# Refining a nanobody against a PadR-family protein

The target was a protein containing the N-terminal domain of a PadR transcription regulator. Its binding site was almost entirely helical, drawing on both ends of the chain and a stretch in between, and it mixed hydrophobic and charged side chains.

Target sequence: MNVQFKKGVLELVVLEEIKKTDQYGYELSQNIGKHLSIADGTLYPMLRRLVKEGVLETYSGKESSGPARKYYKITDSGKIHLEALKVEWRELVSAVERLISEKEG

Starting nanobody sequence: QVQLVESGGGLVQPGGSLRLSCVASGFTLTRYSVNWFRQAPGKEREFVAGVAVDDDDTYYADSVKGRFTVSRDDAKNTVYLQMNSLKPEDTGVYYCKRYRTFFSSSLWGQGTQVTVSS

This is the structural model for those sequences.
Amino acid sequence: MNVQFKKGVLELVVLEEIKKTDQYGYELSQNIGKHLSIADGTLYPMLRRLVKEGVLETYSGKESSGPARKYYKITDSGKIHLEALKVEWRELVSAVERLISEKEG
Amino acid sequence: QVQLVESGGGLVQPGGSLRLSCVASGFTLTRYSVNWFRQAPGKEREFVAGVAVDDDDTYYADSVKGRFTVSRDDAKNTVYLQMNSLKPEDTGVYYCKRYRTFFSSSLWGQGTQVTVSS
Repeated sequence: MNVQFKKGVLELVVLEEIKKTDQYGYELSQNIGKHLSIADGTLYPMLRRLVKEGVLETYSGKESSGPARKYYKITDSGKIHLEALKVEWRELVSAVERLISEKEG
Repeated sequence: QVQLVESGGGLVQPGGSLRLSCVASGFTLTRYSVNWFRQAPGKEREFVAGVAVDDDDTYYADSVKGRFTVSRDDAKNTVYLQMNSLKPEDTGVYYCKRYRTFFSSSLWGQGTQVTVSS
């Protein structure tokens, strides 16, 4: 599988999860891990890059008890980027499904 | 080779204007979302403004809203940043960046220097 395609899929999934709810890194790793295998060595560099690129922002937060944690939140520009990735994904899937559903002729 | 090249930076007085250009070669820029970033000495790169893959959606950092405008010229394969009412705090190296797609990586330009001082 093309390395750029894999990275795009992982980025889409990460951003969609954070859009659903702001999360800290460990929580995000666990939630994505229910569906996809992703190494911490892949996830955390991606999160840092997405913050530098203005897609994500961070804040310190504390749950009911325990240490303060770095939460990731999707920015407005990040939501626009996520929607562009989702549109591209849906177009790709639609094109493939049309081809594999055609009668052999 | 694919690349982005910024130009139009320079020295300008407070209150002045500059227009930056980000020209793409080796690919079609309208197929990508493009952001402008800036970096002052000793600071991290920060988001300034951007245009979505369709050019109806532009977005701006709070510090530049109302002063900066992003636009796209598809015929010239170029994204512009019009900077008005410039302030000393706008000083820095300005970079353009195309965002990734499923089949293409993100790409940064080399940057153009903007200096706002009296």

All structures and binding effects here were model predictions, and experiments might show otherwise. Residues were numbered sequentially along each chain, without an antibody numbering scheme. Every replacement was made in the binder, and each candidate was compared with the reference, the best design up to that point.

## 1. Candidate with four CDR3 replacements

Together, p.Tyr99His, p.Arg100Thr, p.Thr101Asn and p.Phe102Ile were predicted to diminish binding greatly. In the starting design, binder Tyr99 lay against target Val55 and His81, while Arg100 hydrogen-bonded to target Gln4. Binder Phe102 nestled among target Phe5, Gly8, Val9, Leu12, Leu85, Glu88 and Trp89. The candidate had no reliable placement, possibly because these supports were all disturbed at once.

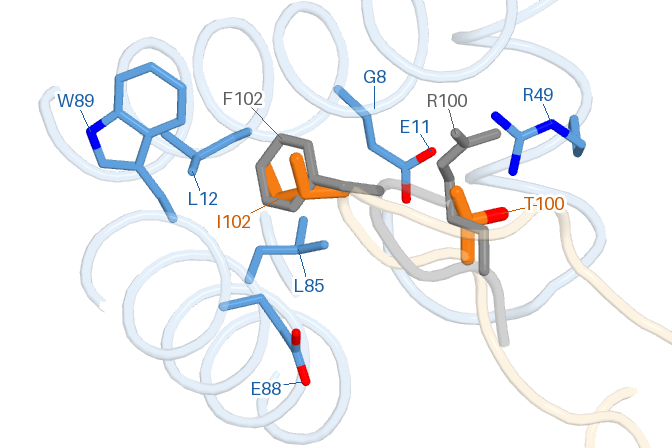
Replacements p.Phe102Ile and p.Arg100Thr are shown with old side chains in gray, new ones in orange, and target residues including Glu11, Leu12 and Trp89 in blue. Each close-up shows one of several predicted models, with close polar atoms joined by dashes; the text goes by what most predictions agree on, which may be fewer bonds.

## 2. Candidate varying CDR1 and CDR3

The candidate carrying p.Asn35Ser, p.Tyr99Met, p.Arg100Phe and p.Phe103Met scored below the reference. Binder Asn35 had only grazed target Glu53, but Phe103 had rested on target Phe5 and Leu92. Flexible methionines took the place of two rings, and phenylalanine could not reproduce arginine's side-chain hydrogen bonding. No dependable complex emerged to distinguish these effects.

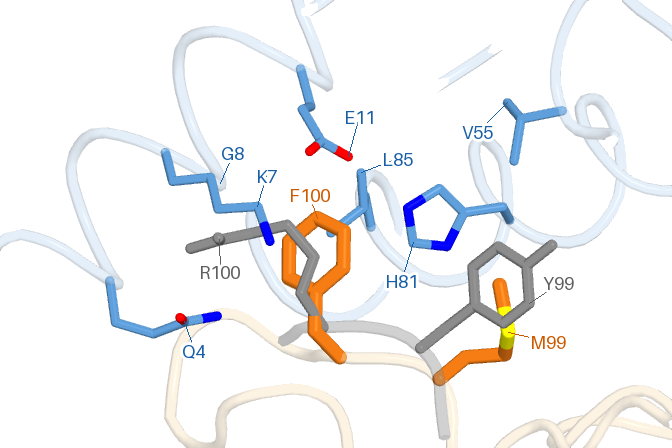
Replacements p.Arg100Phe and p.Tyr99Met appear with target Gln4, Glu11, Val55 and His81.

## 3. Candidate varying positions 99 to 102

With p.Tyr99Gln, p.Arg100Asp, p.Thr101Val and p.Phe102Trp, the nanobody was much less likely to bind, by the model. Binder Arg100 had lain against target Glu11, which could repel an aspartate, and tryptophan may have been too large for the space around Phe102. Neither idea could be checked, since the binding orientation was uncertain.

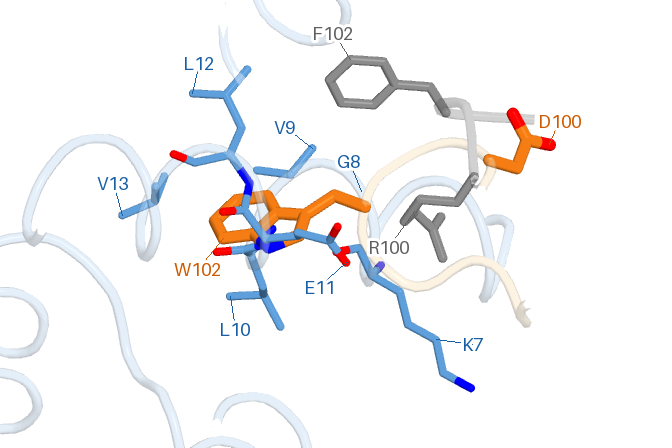
Replacements p.Phe102Trp and p.Arg100Asp are overlaid on the reference pose near target Gly8, Val9, Glu11 and Leu12.

## 4. Candidate varying position 101

On its own, p.Thr101Ile decreased predicted affinity. Binder Thr101 had made only marginal contact with target Glu88, yet the isoleucine variant could not be positioned with confidence. That contact hardly explained the result; perhaps a larger, nonpolar side chain disturbed the loop between Arg100 and Phe102.

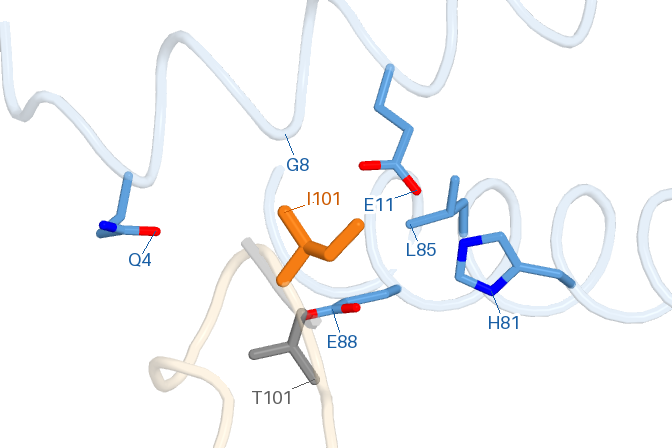
Replacement p.Thr101Ile is shown with target Gln4, Leu85 and Glu88.

## 5. Candidate varying CDR2 and CDR3

The combination of p.Val53Ile, p.Thr58Ile, p.Tyr99Phe and p.Thr101Gly was predicted to boost binding, and it became the reference. Binder Ile53 packed against target Ala84 and Val87, where the shorter valine had merely brushed Ala84. Binder Phe99 kept the contacts with target Val55 and His81, though tyrosine's hydrogen bond to the target Glu53 backbone was gone. Position 58 remained without a steady partner.

The backbone of binder Gly101 hydrogen-bonded to target Gln4, and Arg100 gained a salt bridge to target Glu11. Elsewhere, binder Phe37 and Lys97 stopped packing on target Glu53, while Tyr59 exchanged target Ser77 for Asp76. The interface seemed to have resettled, and no single replacement could take the credit.

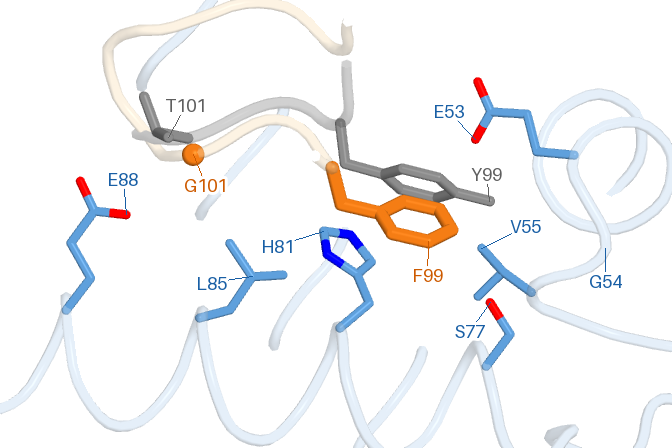
Replacements p.Tyr99Phe and p.Thr101Gly are drawn with target Glu53, Val55, His81 and Glu88.

## 6. Candidate varying positions 53, 57, 99 and 103

Introducing p.Ile53Leu, p.Asp57His, p.Phe99Gln and p.Phe103Leu gave a candidate that scored far below the reference. Binder Asp57 had lacked a steady contact, but the other three residues had all packed against the target. Losing two aromatic rings, one to a polar amide, plausibly weakened that packing, although no trustworthy structure was obtained.

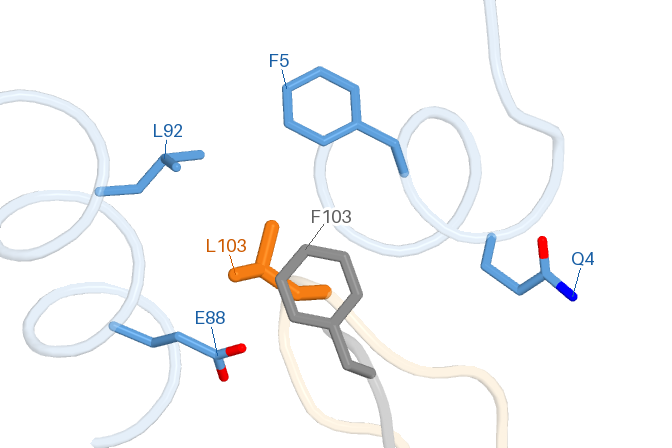
Replacement p.Phe103Leu appears with target Gln4, Phe5, Glu88 and Leu92.

## 7. Candidate varying position 35

Predicted affinity increased with p.Asn35Ile alone, making this the new reference. In CDR1, binder Asn35 had hydrogen-bonded to target Ser77 and leaned on Ile80. Isoleucine gave up the hydrogen bond and packed against both residues. In this setting, a compact nonpolar surface beside target Ile80 apparently outweighed the polar interaction.

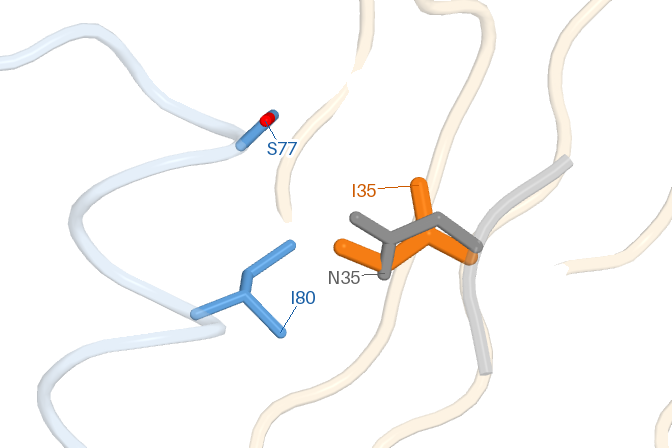
Replacement p.Asn35Ile is shown beside target Ser77 and Ile80.

## 8. Candidate varying all three CDRs

The set p.Ser33Ala, p.Ile35Asn, p.Ala52Ser and p.Arg100Lys made the nanobody less likely to bind, by the model. Binder Arg100 had bridged target Glu11 and Glu53, despite the nearby positive charge of target Arg49. Lysine made only glancing contacts, suggesting that arginine's reach and broad guanidinium group mattered beyond its charge.

Other changes could have contributed: binder Ser52 lost alanine's packing on target Glu83, and Asn35 reversed the preceding gain. New packing between binder Ala33 and target Ile80 did not compensate.

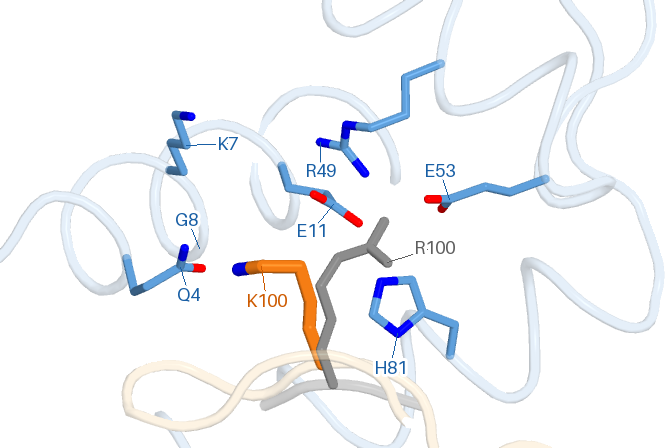
Replacement p.Arg100Lys is drawn with target Glu11, Arg49 and Glu53.

## 9. Candidate varying position 103

The single replacement p.Phe103Val was predicted to diminish binding sharply. In CDR3, the ring of binder Phe103 had lain on target Phe5 and Leu92, whereas valine kept no steady contact. Both side chains were hydrophobic, so the likely shortcoming was valine's short reach and lack of a broad, flat face.

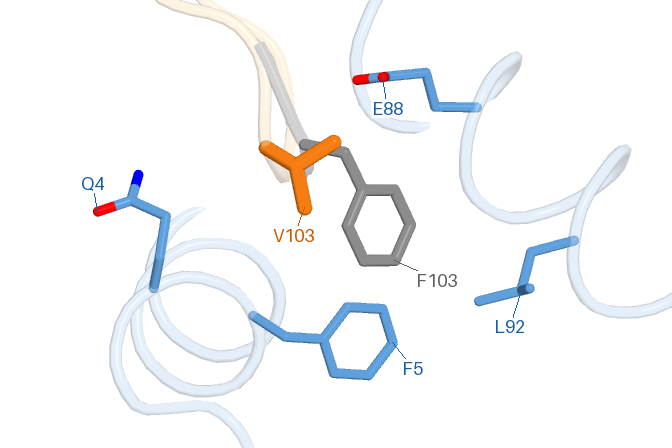
Replacement p.Phe103Val appears with target Phe5, Glu88 and Leu92.

## 10. Candidate varying positions 33, 56 and 106

With p.Ser33Gly, p.Asp56Arg and p.Ser106Asp, the candidate scored above the reference and succeeded it. The contacts offered little explanation. Binder Gly33 skimmed target Ile80 and Ala84 as serine had, Arg56 had no steady partner, and Asp106 brought a negative charge close to target Glu53. Binder Ile53 gained packing on target Glu83, while framework Phe47 lost its packing on target Ile80.

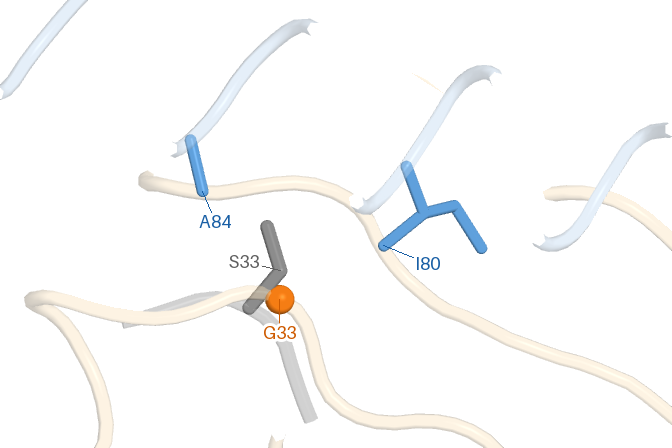
Replacement p.Ser33Gly is shown near target Ile80 and Ala84.

## 11. Candidate varying positions 35, 56, 99 and 102

Predicted affinity fell steeply with p.Ile35Leu, p.Arg56Asp, p.Phe99Gly and p.Phe102Lys. Glycine removed the binder ring that had covered target Val55, Ser77 and His81. Lysine introduced a charge where binder Phe102 had occupied largely nonpolar surroundings. Either could have been costly, but the model found no convincing arrangement of the complex.

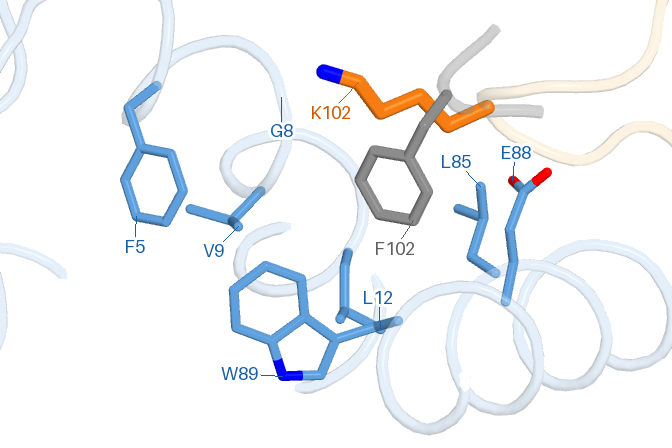
Replacement p.Phe102Lys is drawn among target Phe5, Val9, Leu12, Leu85 and Trp89.

## 12. Candidate varying positions 33, 59, 99 and 103

Combining p.Gly33Ser, p.Tyr59Leu, p.Phe99Leu and p.Phe103Leu made binding far less likely, by the model. Each leucine covered less of the target than the ring it replaced. Binder Leu59 retained target Asp76 and Ile80 but lost Lys79, Leu99 held only target His81, and Leu103 scarcely reached target Phe5. Position 33 kept its faint contacts. Gains elsewhere, including a backbone hydrogen bond between binder Phe102 and target Phe5, evidently did not offset the losses.

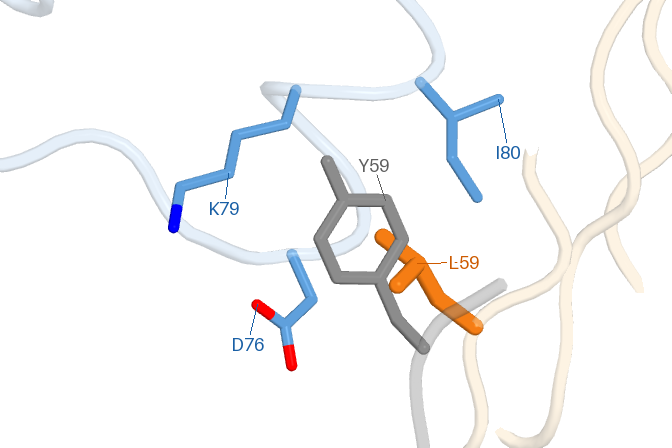
Replacement p.Tyr59Leu appears with target Asp76, Lys79 and Ile80.

## 13. Candidate varying positions 50, 100 and 102

The candidate with p.Gly50Asn, p.Arg100Ile and p.Phe102Asn scored far below the reference. Binder Gly50 had been in light contact with target Ile80. In CDR3, isoleucine could not form arginine's salt bridges, and asparagine was a small, polar substitute for Phe102. These were plausible causes, though the candidate's placement was unresolved.

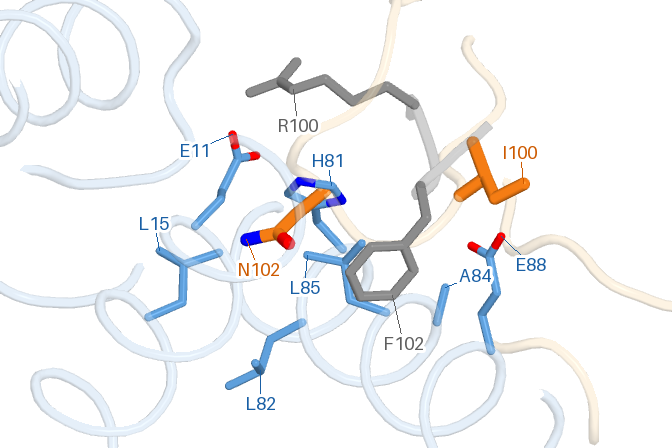
Replacements p.Phe102Asn and p.Arg100Ile are superimposed on the reference pose with target Glu11, His81, Leu85 and Glu88.

## 14. Candidate varying position 35

By itself, p.Ile35Phe was predicted to diminish binding substantially. Phenylalanine still packed against target Ser77 and Ile80, as isoleucine had. However, binder Phe47 lost contact with target Asp76, and binder Ile53 with target Glu83. The ring may have been too bulky for this spot, displacing other parts of the interface.

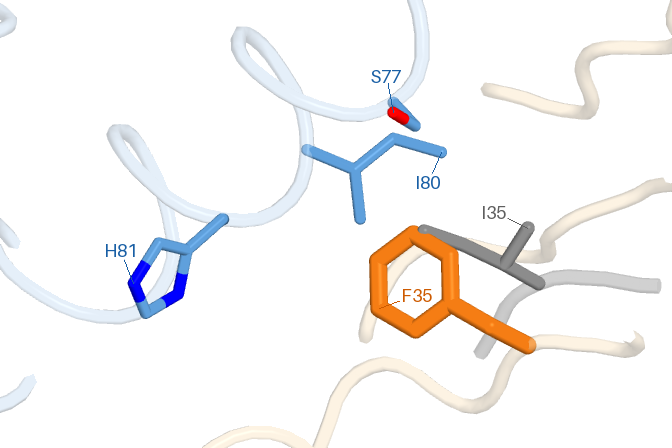
Replacement p.Ile35Phe is shown with target Ser77, Ile80 and His81.

## 15. Candidate varying CDR1 and CDR2

A large decrease in predicted affinity followed p.Arg31Glu, p.Ala52Pro, p.Ile53Tyr and p.Asp57Gly. Binder Arg31 had formed a salt bridge with target Glu91, which charge reversal would preclude. Proline might have distorted CDR2, and tyrosine might have crowded target Glu83 and Val87. Removing binder Asp57 from beside target Glu83 should have eased repulsion, yet no credible binding mode emerged.

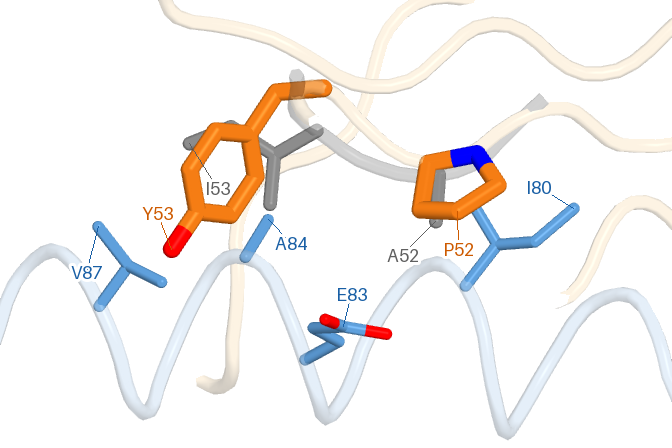
Replacements p.Ile53Tyr and p.Ala52Pro are laid over the reference pose near target Ile80, Glu83, Ala84 and Val87.

## 16. Candidate varying positions 35, 59, 99 and 100

Together, p.Ile35Phe, p.Tyr59Lys, p.Phe99Ile and p.Arg100Gln left the nanobody much less likely to bind, by the model. Binder Phe35 had already been unfavorable alone. This candidate also lacked the rings at positions 59 and 99 and the charge that had paired with target Glu11 and Glu53. Its orientation was too uncertain to apportion the loss.

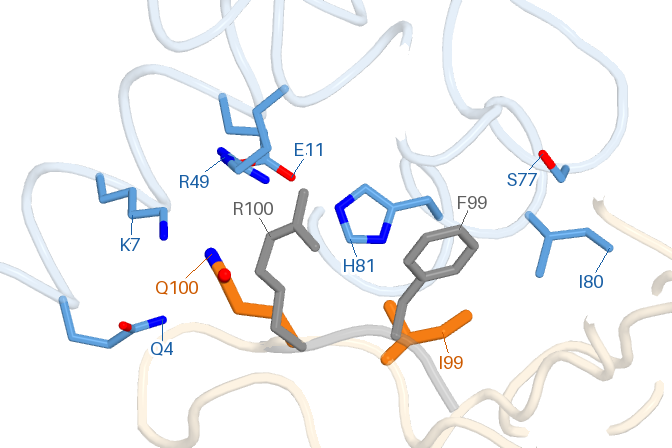
Replacements p.Arg100Gln and p.Phe99Ile appear with target Glu11, Arg49, Ser77 and His81.

## 17. Candidate varying positions 34, 35, 55 and 57

The replacements p.Val34Ile, p.Ile35Asn, p.Asp55Ala and p.Asp57Glu were predicted to boost binding and were retained. Binder Asp57 had sat close to the like-charged target Glu83; Glu57 did not, and binder Arg56 now formed a salt bridge with Glu83. Binder Arg31 also gained packing on target Glu91. Binder Ile34 only brushed target Ile80, like valine before it, and position 55 still had no steady contact.

A better charge arrangement around CDR2 may have outweighed several losses: binder Asn35 packed only on target Ser77, Ile53 no longer packed on target Glu83, and Gly101 lost its hydrogen bond to target Gln4. The result therefore did not show that asparagine itself was preferable at position 35.

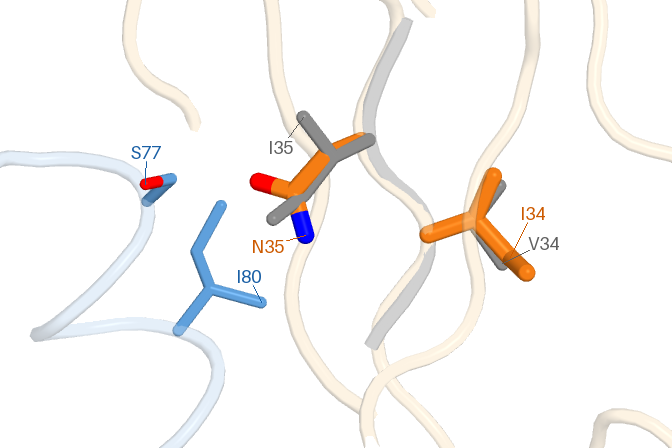
Replacements p.Ile35Asn and p.Val34Ile are shown with target Ser77 and Ile80.

## What the predictions favored

Candidate 17 was the best design overall, with a confidently modelled interface and predicted binding far above that of the starting nanobody.

Final sequence: QVQLVESGGGLVQPGGSLRLSCVASGFTLTRYGINWFRQAPGKEREFVAGVAIDAREIYYADSVKGRFTVSRDDAKNTVYLQMNSLKPEDTGVYYCKRFRGFFSSDLWGQGTQVTVSS

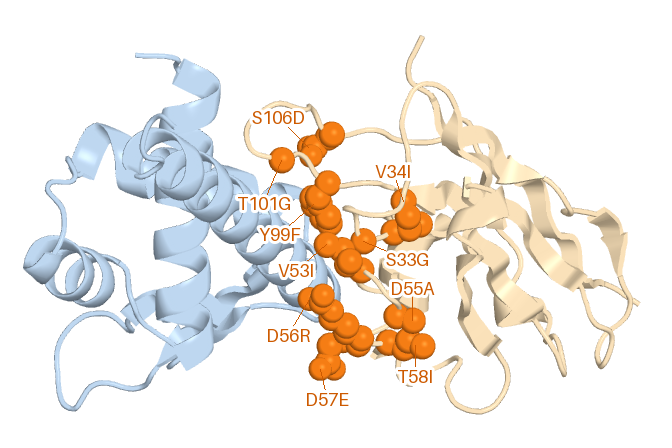
The final complex is shown with the target in pale blue, the binder in pale orange, and side chains that differ from the start as orange spheres.

The predictions favored an aromatic CDR3. Binder Phe102 occupied the patch around target Leu12, Leu85 and Trp89, Phe99 covered target Val55 and His81, and Phe103 met target Phe5. Of these, only Phe103 was tested alone. Glycine was accommodated at binder position 101, where isoleucine was unfavorable.

Along the target helix containing Ile80, the favored binder residues were tyrosine at 59, isoleucine at 53 and a modestly sized side chain, isoleucine or asparagine, at 35. Arginines at binder positions 31, 56 and 100 paired with target Glu91, Glu83 and the Glu11–Glu53 pair, respectively.

The predictions argued most directly against a small side chain at binder position 103 or a bulky ring at 35. Evidence from combined replacements also discouraged exchanging the interface rings for aliphatic or polar residues, or replacing Arg100, even with lysine.